The target was the ATP-dependent Clp protease adapter protein ClpS from an unclassified Candidatus Pelagibacter.

Target sequence: MNNLLKLPKNIRKKKINAPKKIALYLLNDDFTSMDFVVKILIMYFNKHNHEAEKLMIKVHTYGKALCGIYSLDIGITKRNAVNKYSRDNSYPLKCISKKI

Starting nanobody, numbered sequentially along the chain: QVQLQESGGGLVQAGGSLRLSCAASGITGSILIMAWYRQTPGKQRERIAIIESDGSTFYVDSVKGRFTISRDDAKNTMYLQMNSLIPEDTAVYYCNLLLDDDLDFEEFWGRGTQVTVSS

In silico complex, binder last:
């Protein structure tokens, strides 16, 4: 009993936070056009125009914005596709992930 | 805990050079992107240079040809060589670091170093 209560916090945090989902964010970079960010949000995150514009403003204002939460496989694929598309268009826009 | 420490800032005459350093400690994953930002009085912080893990670099037009970003992965240190400085380069310079720790991407910032370019 006492040994279970002394598990390292990082192990307990992993077991408390159910794995298999990831959150995707876009990071602000000051090189990527606002129109391109909106395009990414519509094309890859299925946002309607108004919501995409609001999220783009959040990226600019707060440095990043949550774009969606996905299963691990879908999230990784989507993150990589956004990053590849951004580089193919000569923008350094970065989509990052965080485990939930 | 990841910590970033900038150094190399200071006062310099126009036409001069400075080399900024950013040493990272407490690294728990892979460094994917290292970047320099600057903030001039009364303006928003802007990203002026980045270097990715594959060596790819990006620069804003105002510093291209004058500034060079580099990284030394063995020392977890990034550098910004700043040549042909002009008064418009006066700003607080911040280092920025993007880590990948087992699909957990995190962004970290230094505290900044002042660069002042006098006429």
């Amino acid at each position: 009993m006492n040994n279970l209560l002394k598990l390292p916090k990082n192990i307990r945090k992993k077991k408390i936070n159910a794995p298999k989902k990831i959150a995707l964010y876009l990071l602000n970079d000051d090189f990527t056009s606002m129109d391109f960010v909106v395009k990414i949000l519509i094309m890859y995150f299925n946002k309607h125009n108004h919501e995409a514009e609001k999220l783009m403003i959040k990226v600019h204002t707060y440095g990043k914005a949550l774009c969606g939460i996905y299963s691990l496989d879908i999230g990784i694929t989507k993150r990589n596709a956004v990053n590849k598309y951004s580089r193919d268009n000569s923008y350094p826009l970065k989509c990052i992930s965080k485990k939930i | 805990q990841v910590q970033l420490q900038e150094s190399g800032g200071g006062l310099v005459q126009a036409g001069g050079s400075l080399r900024l350093s950013c040493a990272a400690s407490g690294i728990t994953g892979s460094i994917l992107i290292m970047a320099w930002y600057r903030q001039t009085p009364g303006k928003q912080r802007e990203r002026i240079a980045i270097i990715e893990s594959d060596g790819s670099t990006f620069y804003v037009d105002s510093v291209k040809g004058r500034f060079t970003i580099s990284r030394d992965d063995a020392k977890n240190t990034m550098y910004l060589q700043m040549n042909s400085l002009i008064p418009e380069d006066t700003a607080v310079y911040y280092c920025n670091l993007l880590l990948d720790d087992d699909l957990d991407f995190e962004e970290f910032w230094g505290r900044g170093t002042q660069v002042t370019v006098s006429s």

All structures and binding outcomes here were predicted by computer, and none was measured.

## Variant 1: Asp102Pro

Asp102Pro replaced an acidic residue in the binder's CDR3 loop. The starting design, which served as the first baseline, had no reliable pose, so Asp102 had no assignable contacts. Under this substitution, predicted binding was worse. The variant also lacked a reliable pose, leaving no contacts to explain the result, and it was dropped.

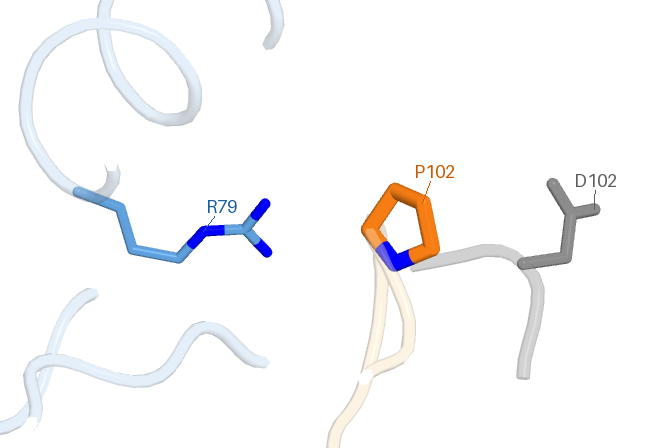
Asp102Pro near target Arg79, with the old binder laid onto the new pose (old side chain gray, new one orange, target residues blue). In every panel, a dashed line is a polar contact in that particular model; the text follows the consensus of the predictions, so the two can differ.

## Variant 2: Glu52Ala

Glu52Ala trimmed an acidic CDR2 side chain whose partners were likewise unknown. Binding probably deteriorated, according to the model. Placement on the target remained uncertain, so the cause was unclear, and Glu52 stayed.

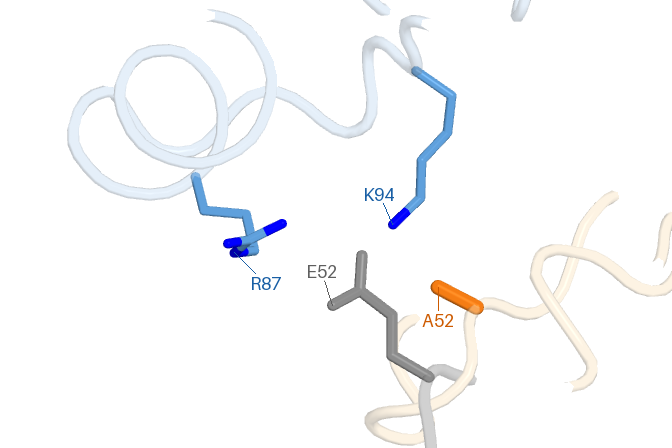
Glu52Ala with target Arg87 and Lys94.

## Variant 3: Phe105Leu and Glu106Tyr

Phe105Leu and Glu106Tyr changed adjacent CDR3 residues, neither with established contacts. Predicted affinity went down. With no dependable pose and two simultaneous changes, the loss could not be traced to either, and both were discarded.

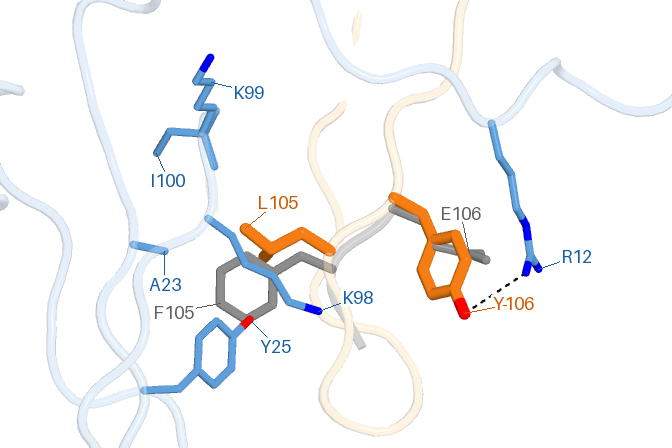
Phe105Leu and Glu106Tyr with target Tyr25, Lys98, Lys99 and neighbors, the old binder laid onto the new pose.

## Variant 4: Leu98Ile

Leu98Ile moved a side-chain branch closer to the backbone in CDR3, at another position without known partners. The modelled association was stronger than in the baseline. A credible pose emerged, with binder Ile98 against Leu27 on a target strand. Isoleucine favors extended backbones, so it may have steadied the loop while supplying a hydrophobic contact. This variant became the baseline.

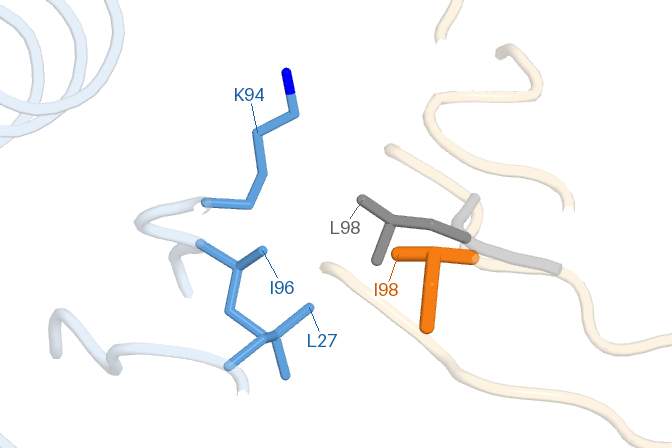
Leu98Ile with target Leu27, Lys94 and Ile96.

## Variant 5: Ser56Gln

Ser56Gln lengthened a polar CDR2 residue that only grazed the target's helical Arg87. The binder was predicted to hold the target more firmly. Gln56 still only grazed Arg87, so local contacts did not explain the gain. Elsewhere, binder Leu103 now rested against target Leu72, suggesting a small shift in seating. Gln56 was carried forward.

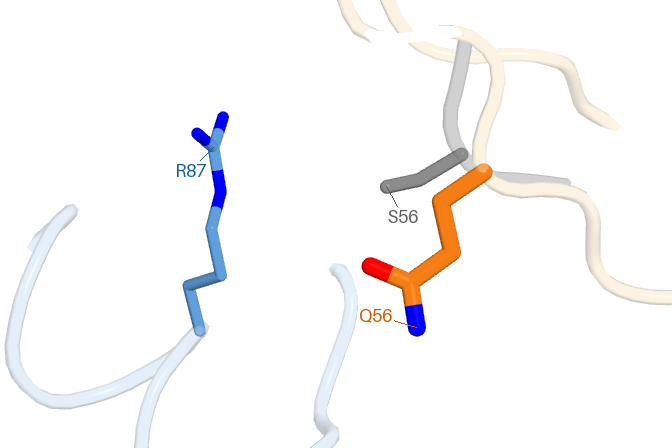
Ser56Gln beside target Arg87.

## Variant 6: Phe58Val

Phe58Val removed a CDR2 ring that lay against the target's loop residues Phe31, Tyr91 and Pro92. Predicted binding was far worse, and the model could no longer place the binder with confidence. Valine is hydrophobic but short, and probably could not span a patch of rings that suited a broad aromatic face. Phe58 was retained.

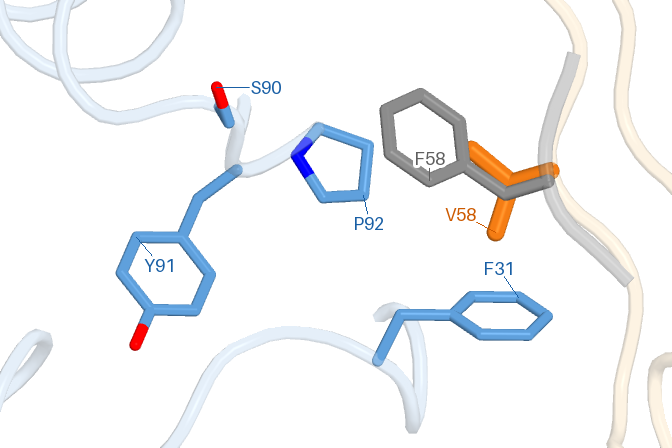
Phe58Val with target Phe31, Ser90, Tyr91 and Pro92, the variant laid onto the earlier design's pose.

## Variant 7: Asp104His

Asp104His altered a CDR3 residue that lay along target Lys98 and Lys99 and hydrogen-bonded to the Lys99 backbone. Computed binding deteriorated sharply. His104 merely brushed target Ser97 and Lys98, while binder Leu103 lost target Leu72 and binder Phe105 lost target Lys98. The bulkier ring probably could not reproduce the short hydrogen bond, unsettling its neighbors. The variant was rejected.

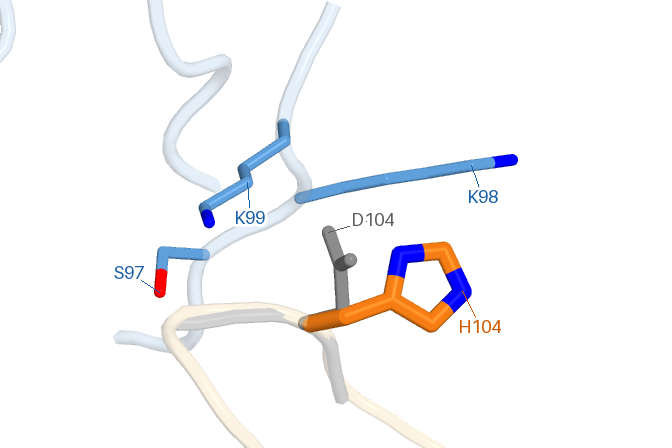
Asp104His with target Ser97, Lys98 and Lys99.

## Variant 8: Ile33Trp

Ile33Trp enlarged a CDR1 residue whose only partner was target Lys94. Predicted affinity went up. Trp33 kept that contact and also reached target Leu27 and Asp29. The wide indole ring probably covered surface that isoleucine had left open, including the leucine already touched by binder Ile98. Trp33 joined the baseline.

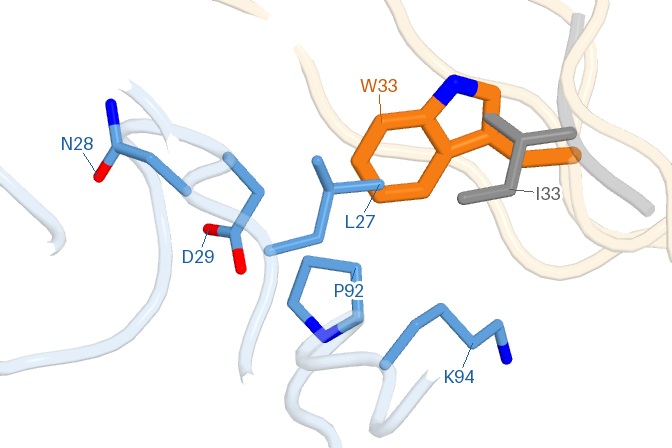
Ile33Trp with target Leu27, Asn28, Asp29, Pro92 and Lys94.

## Variant 9: Ser53Thr and Asp102Ser

Ser53Thr changed a CDR2 residue with no persistent target contact. Asp102Ser removed a salt bridge to target Lys99, from a residue whose backbone also hydrogen-bonded to that lysine. The modelled association was much weaker than in the baseline.

Thr53 found no steady partner, and the Ser102 backbone bonded to target Arg79 instead. Three other binder contacts disappeared: Ile98 with target Leu27, Asp100 with target Arg79, and Phe105 with the target's Ser97 backbone. Losing the charge may have let CDR3 slip, although the two substitutions were not separated. Neither was kept.

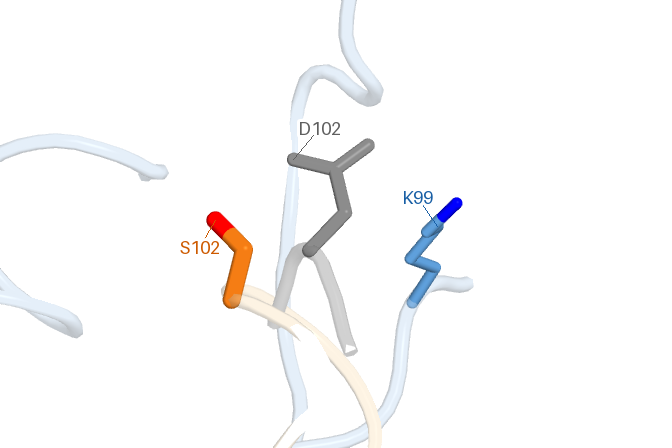
Asp102Ser near target Lys99.

## Variant 10: Phe58His and Phe105Leu

Phe58His changed the ring that now touched target Phe31, Ser90, Tyr91 and Pro92. Phe105Leu changed one that lay against target Lys64 and Ile96, at a position paired backbone to backbone with target Ser97. The binder was predicted to hold the target far less firmly, and no reliable pose remained. Histidine is more polar than phenylalanine and leucine lacks its flat face, so either patch could have suffered. The baseline stood.

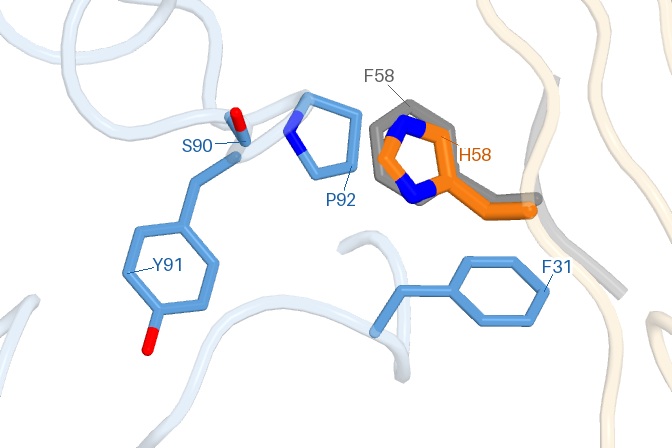
Phe58His with target Phe31, Ser90, Tyr91 and Pro92.

## Variant 11: Phe58Pro and Phe105Leu

Phe58Pro was paired with Phe105Leu, removing the same rings from the target's Phe31 patch and its Lys64 and Ile96 patch. Predicted binding was far worse, again without a trustworthy pose. Proline offers little reach and could have distorted the binder's backbone. Phe105Leu was never tested alone, but the earlier valine result suggested that losing Phe58 could suffice. Both substitutions were dropped.

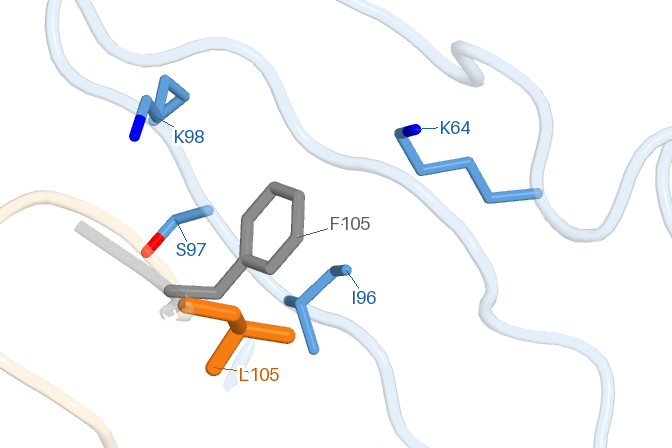
Phe105Leu with target Lys64, Ile96, Ser97 and Lys98, the variant laid onto the earlier design's pose.

## Variant 12: Asp100Ile

Asp100Ile replaced the CDR3 carboxylate that formed a salt bridge with Arg79 on a target helix. In the model, binding deteriorated greatly. Ile100 made no lasting contact. Binder Leu32 gained target Lys94, but Phe58 lost target Tyr91, and the backbones of Asp102 and Phe105 lost their hydrogen bonds to the target. The salt bridge had probably anchored the loop in a way a hydrocarbon could not. Asp100 stayed.

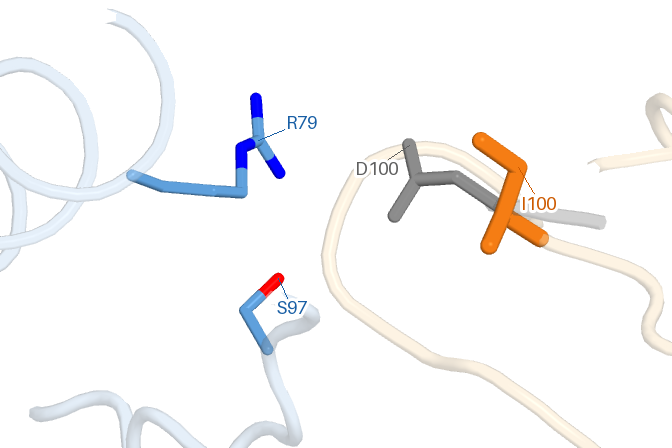
Asp100Ile with target Arg79 and Ser97.

## Variant 13: Leu103Pro

Leu103Pro altered a CDR3 residue with two jobs. It nestled against target Leu72, Ile76 and Lys99, while its backbone hydrogen-bonded to target Ser97 and the Lys98 backbone. Predicted affinity fell steeply, and the pose became unreliable. Proline lacks both leucine's reach and a backbone amide hydrogen, so it probably compromised both jobs. It was not adopted.

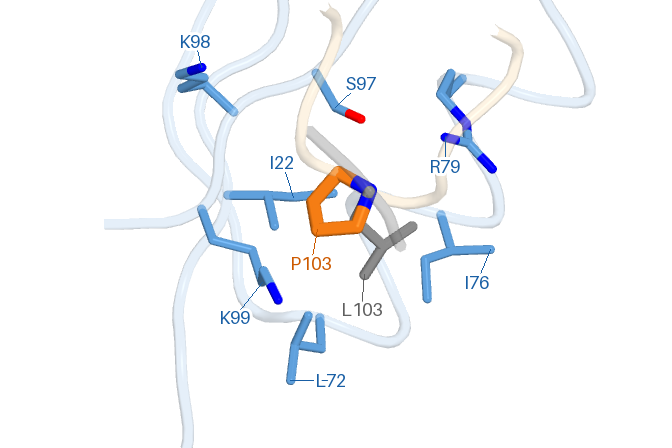
Leu103Pro with target Leu72, Ile76, Ser97, Lys98 and neighbors, the variant laid onto the earlier design's pose.

## Variant 14: Leu103Ile

Leu103Ile preserved the size and hydrophobicity of the residue facing target Leu72, Ile76 and Lys99. The modelled association was far weaker than in the baseline. Ile103 touched target Pro19 instead and paired with the target's Lys99 backbone. Binder Asp102 switched from target Lys99 to Arg79 and Ser97, and binder Ile98 lost target Leu27. The site apparently needed leucine's particular shape, with branching nearer the backbone shifting the loop out of register. Leu103 remained.

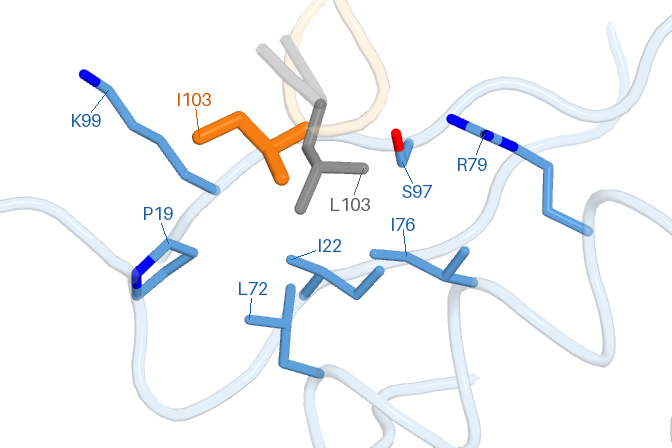
Leu103Ile with target Pro19, Leu72, Ile76, Lys99 and neighbors.

## Variant 15: Asp104Asn and Phe105Trp

Asp104Asn neutralized the residue lying along target Lys98 and Lys99 and bonded to the Lys99 backbone. Phe105Trp enlarged the ring against target Lys64 and Ile96, where the main chain paired with target Ser97. The binder was predicted to hold the target more firmly.

Both new residues kept all those contacts. Asparagine resembles aspartate in shape and can still hydrogen-bond, so charge seemed dispensable at binder position 104. Tryptophan may have covered its patch more fully, but neither substitution could be credited alone. Both entered the baseline.

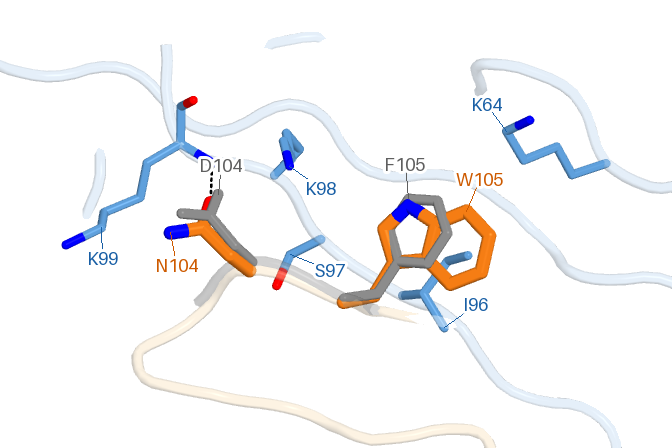
Asp104Asn and Phe105Trp with target Lys64, Ile96, Ser97, Lys98 and Lys99.

## Variant 16: Gly29Ile and Asp102Pro

Gly29Ile added bulk at a CDR1 position without steady target contact, and Asp102Pro removed the salt bridge to target Lys99. Predicted binding was worse.

Ile29 found no stable partner, while Pro102 touched target Ile76 and Arg79 and made a backbone hydrogen bond to Ser97. Binder Leu103 lost target Ile76 and Ser97 but paired with the Lys99 backbone. Binder Trp105 gained target Ser97, and binder Ile98 lost target Leu27. Proline seemed to have displaced its neighbor, and the pair was discarded.

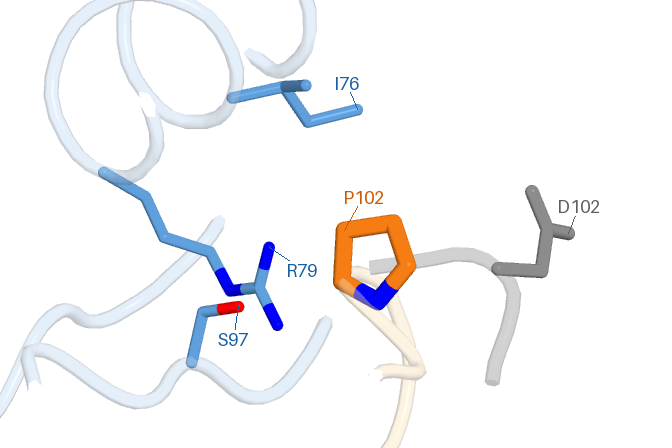
Asp102Pro with target Ile76, Arg79 and Ser97, the old binder laid onto the new pose.

## Variant 17: Asp102Pro

Asp102Pro was made alone on the same baseline, again removing the salt bridge to target Lys99. Computed binding deteriorated sharply. Pro102 took over target Ile76 and Ser97 from binder Leu103, whose backbone pairing moved from target Lys98 to Lys99. Binder Glu52 gained a salt bridge to target Arg87.

The lost charge and shifted register probably outweighed the new contacts, which fitted the serine variant too. The contacts did not explain why the loss was milder alongside Gly29Ile. Asp102 was retained.

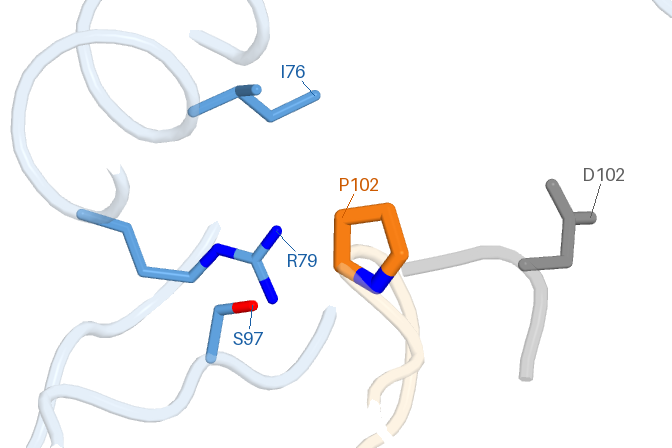
Asp102Pro alone with target Ile76, Arg79 and Ser97, the old binder laid onto the new pose.

## What the target favored

The best design was variant 15, carrying Ile33Trp, Ser56Gln, Leu98Ile, Asp104Asn and Phe105Trp. It had a confidently modelled interface and far better predicted binding than the start.

Final sequence: QVQLQESGGGLVQAGGSLRLSCAASGITGSILWMAWYRQTPGKQRERIAIIESDGQTFYVDSVKGRFTISRDDAKNTMYLQMNSLIPEDTAVYYCNLILDDDLNWEEFWGRGTQVTVSS

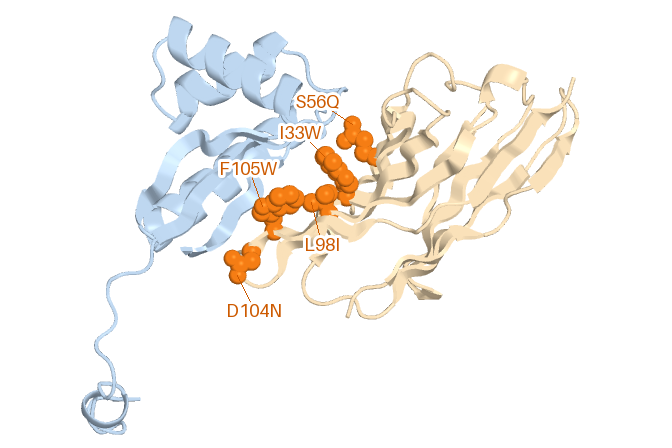
The whole final complex, with the target pale blue, the binder pale orange and the side chains that differ from the start as orange spheres.

The predictions favored a CDR3 paired along the target strand from Ser97 to Lys99. That meant leucine at binder position 103 against target Leu72 and Ile76, a compact hydrogen-bonding residue at 104, and an aromatic ring at 105 against target Lys64 and Ile96. Aspartates at binder positions 100 and 102 met target Arg79 and Lys99.

They also favored broad hydrophobic coverage, with binder Phe58 on target Phe31, Tyr91 and Pro92, and binder Trp33 and Ile98 on target Leu27. Binder Gln56 helped for unclear reasons. The final model showed further salt bridges, from binder Arg47, Glu52 and Asp54 to target Asp30, Lys94 and Arg87 respectively, and packing of binder Ile50 and Val60 on target Phe31. None of these was tested in a reliable pose.

The predictions argued against shrinking binder Phe58, removing the charges at 100 or 102, placing histidine at 104 or proline at 102 or 103, and treating isoleucine as interchangeable with leucine at 103.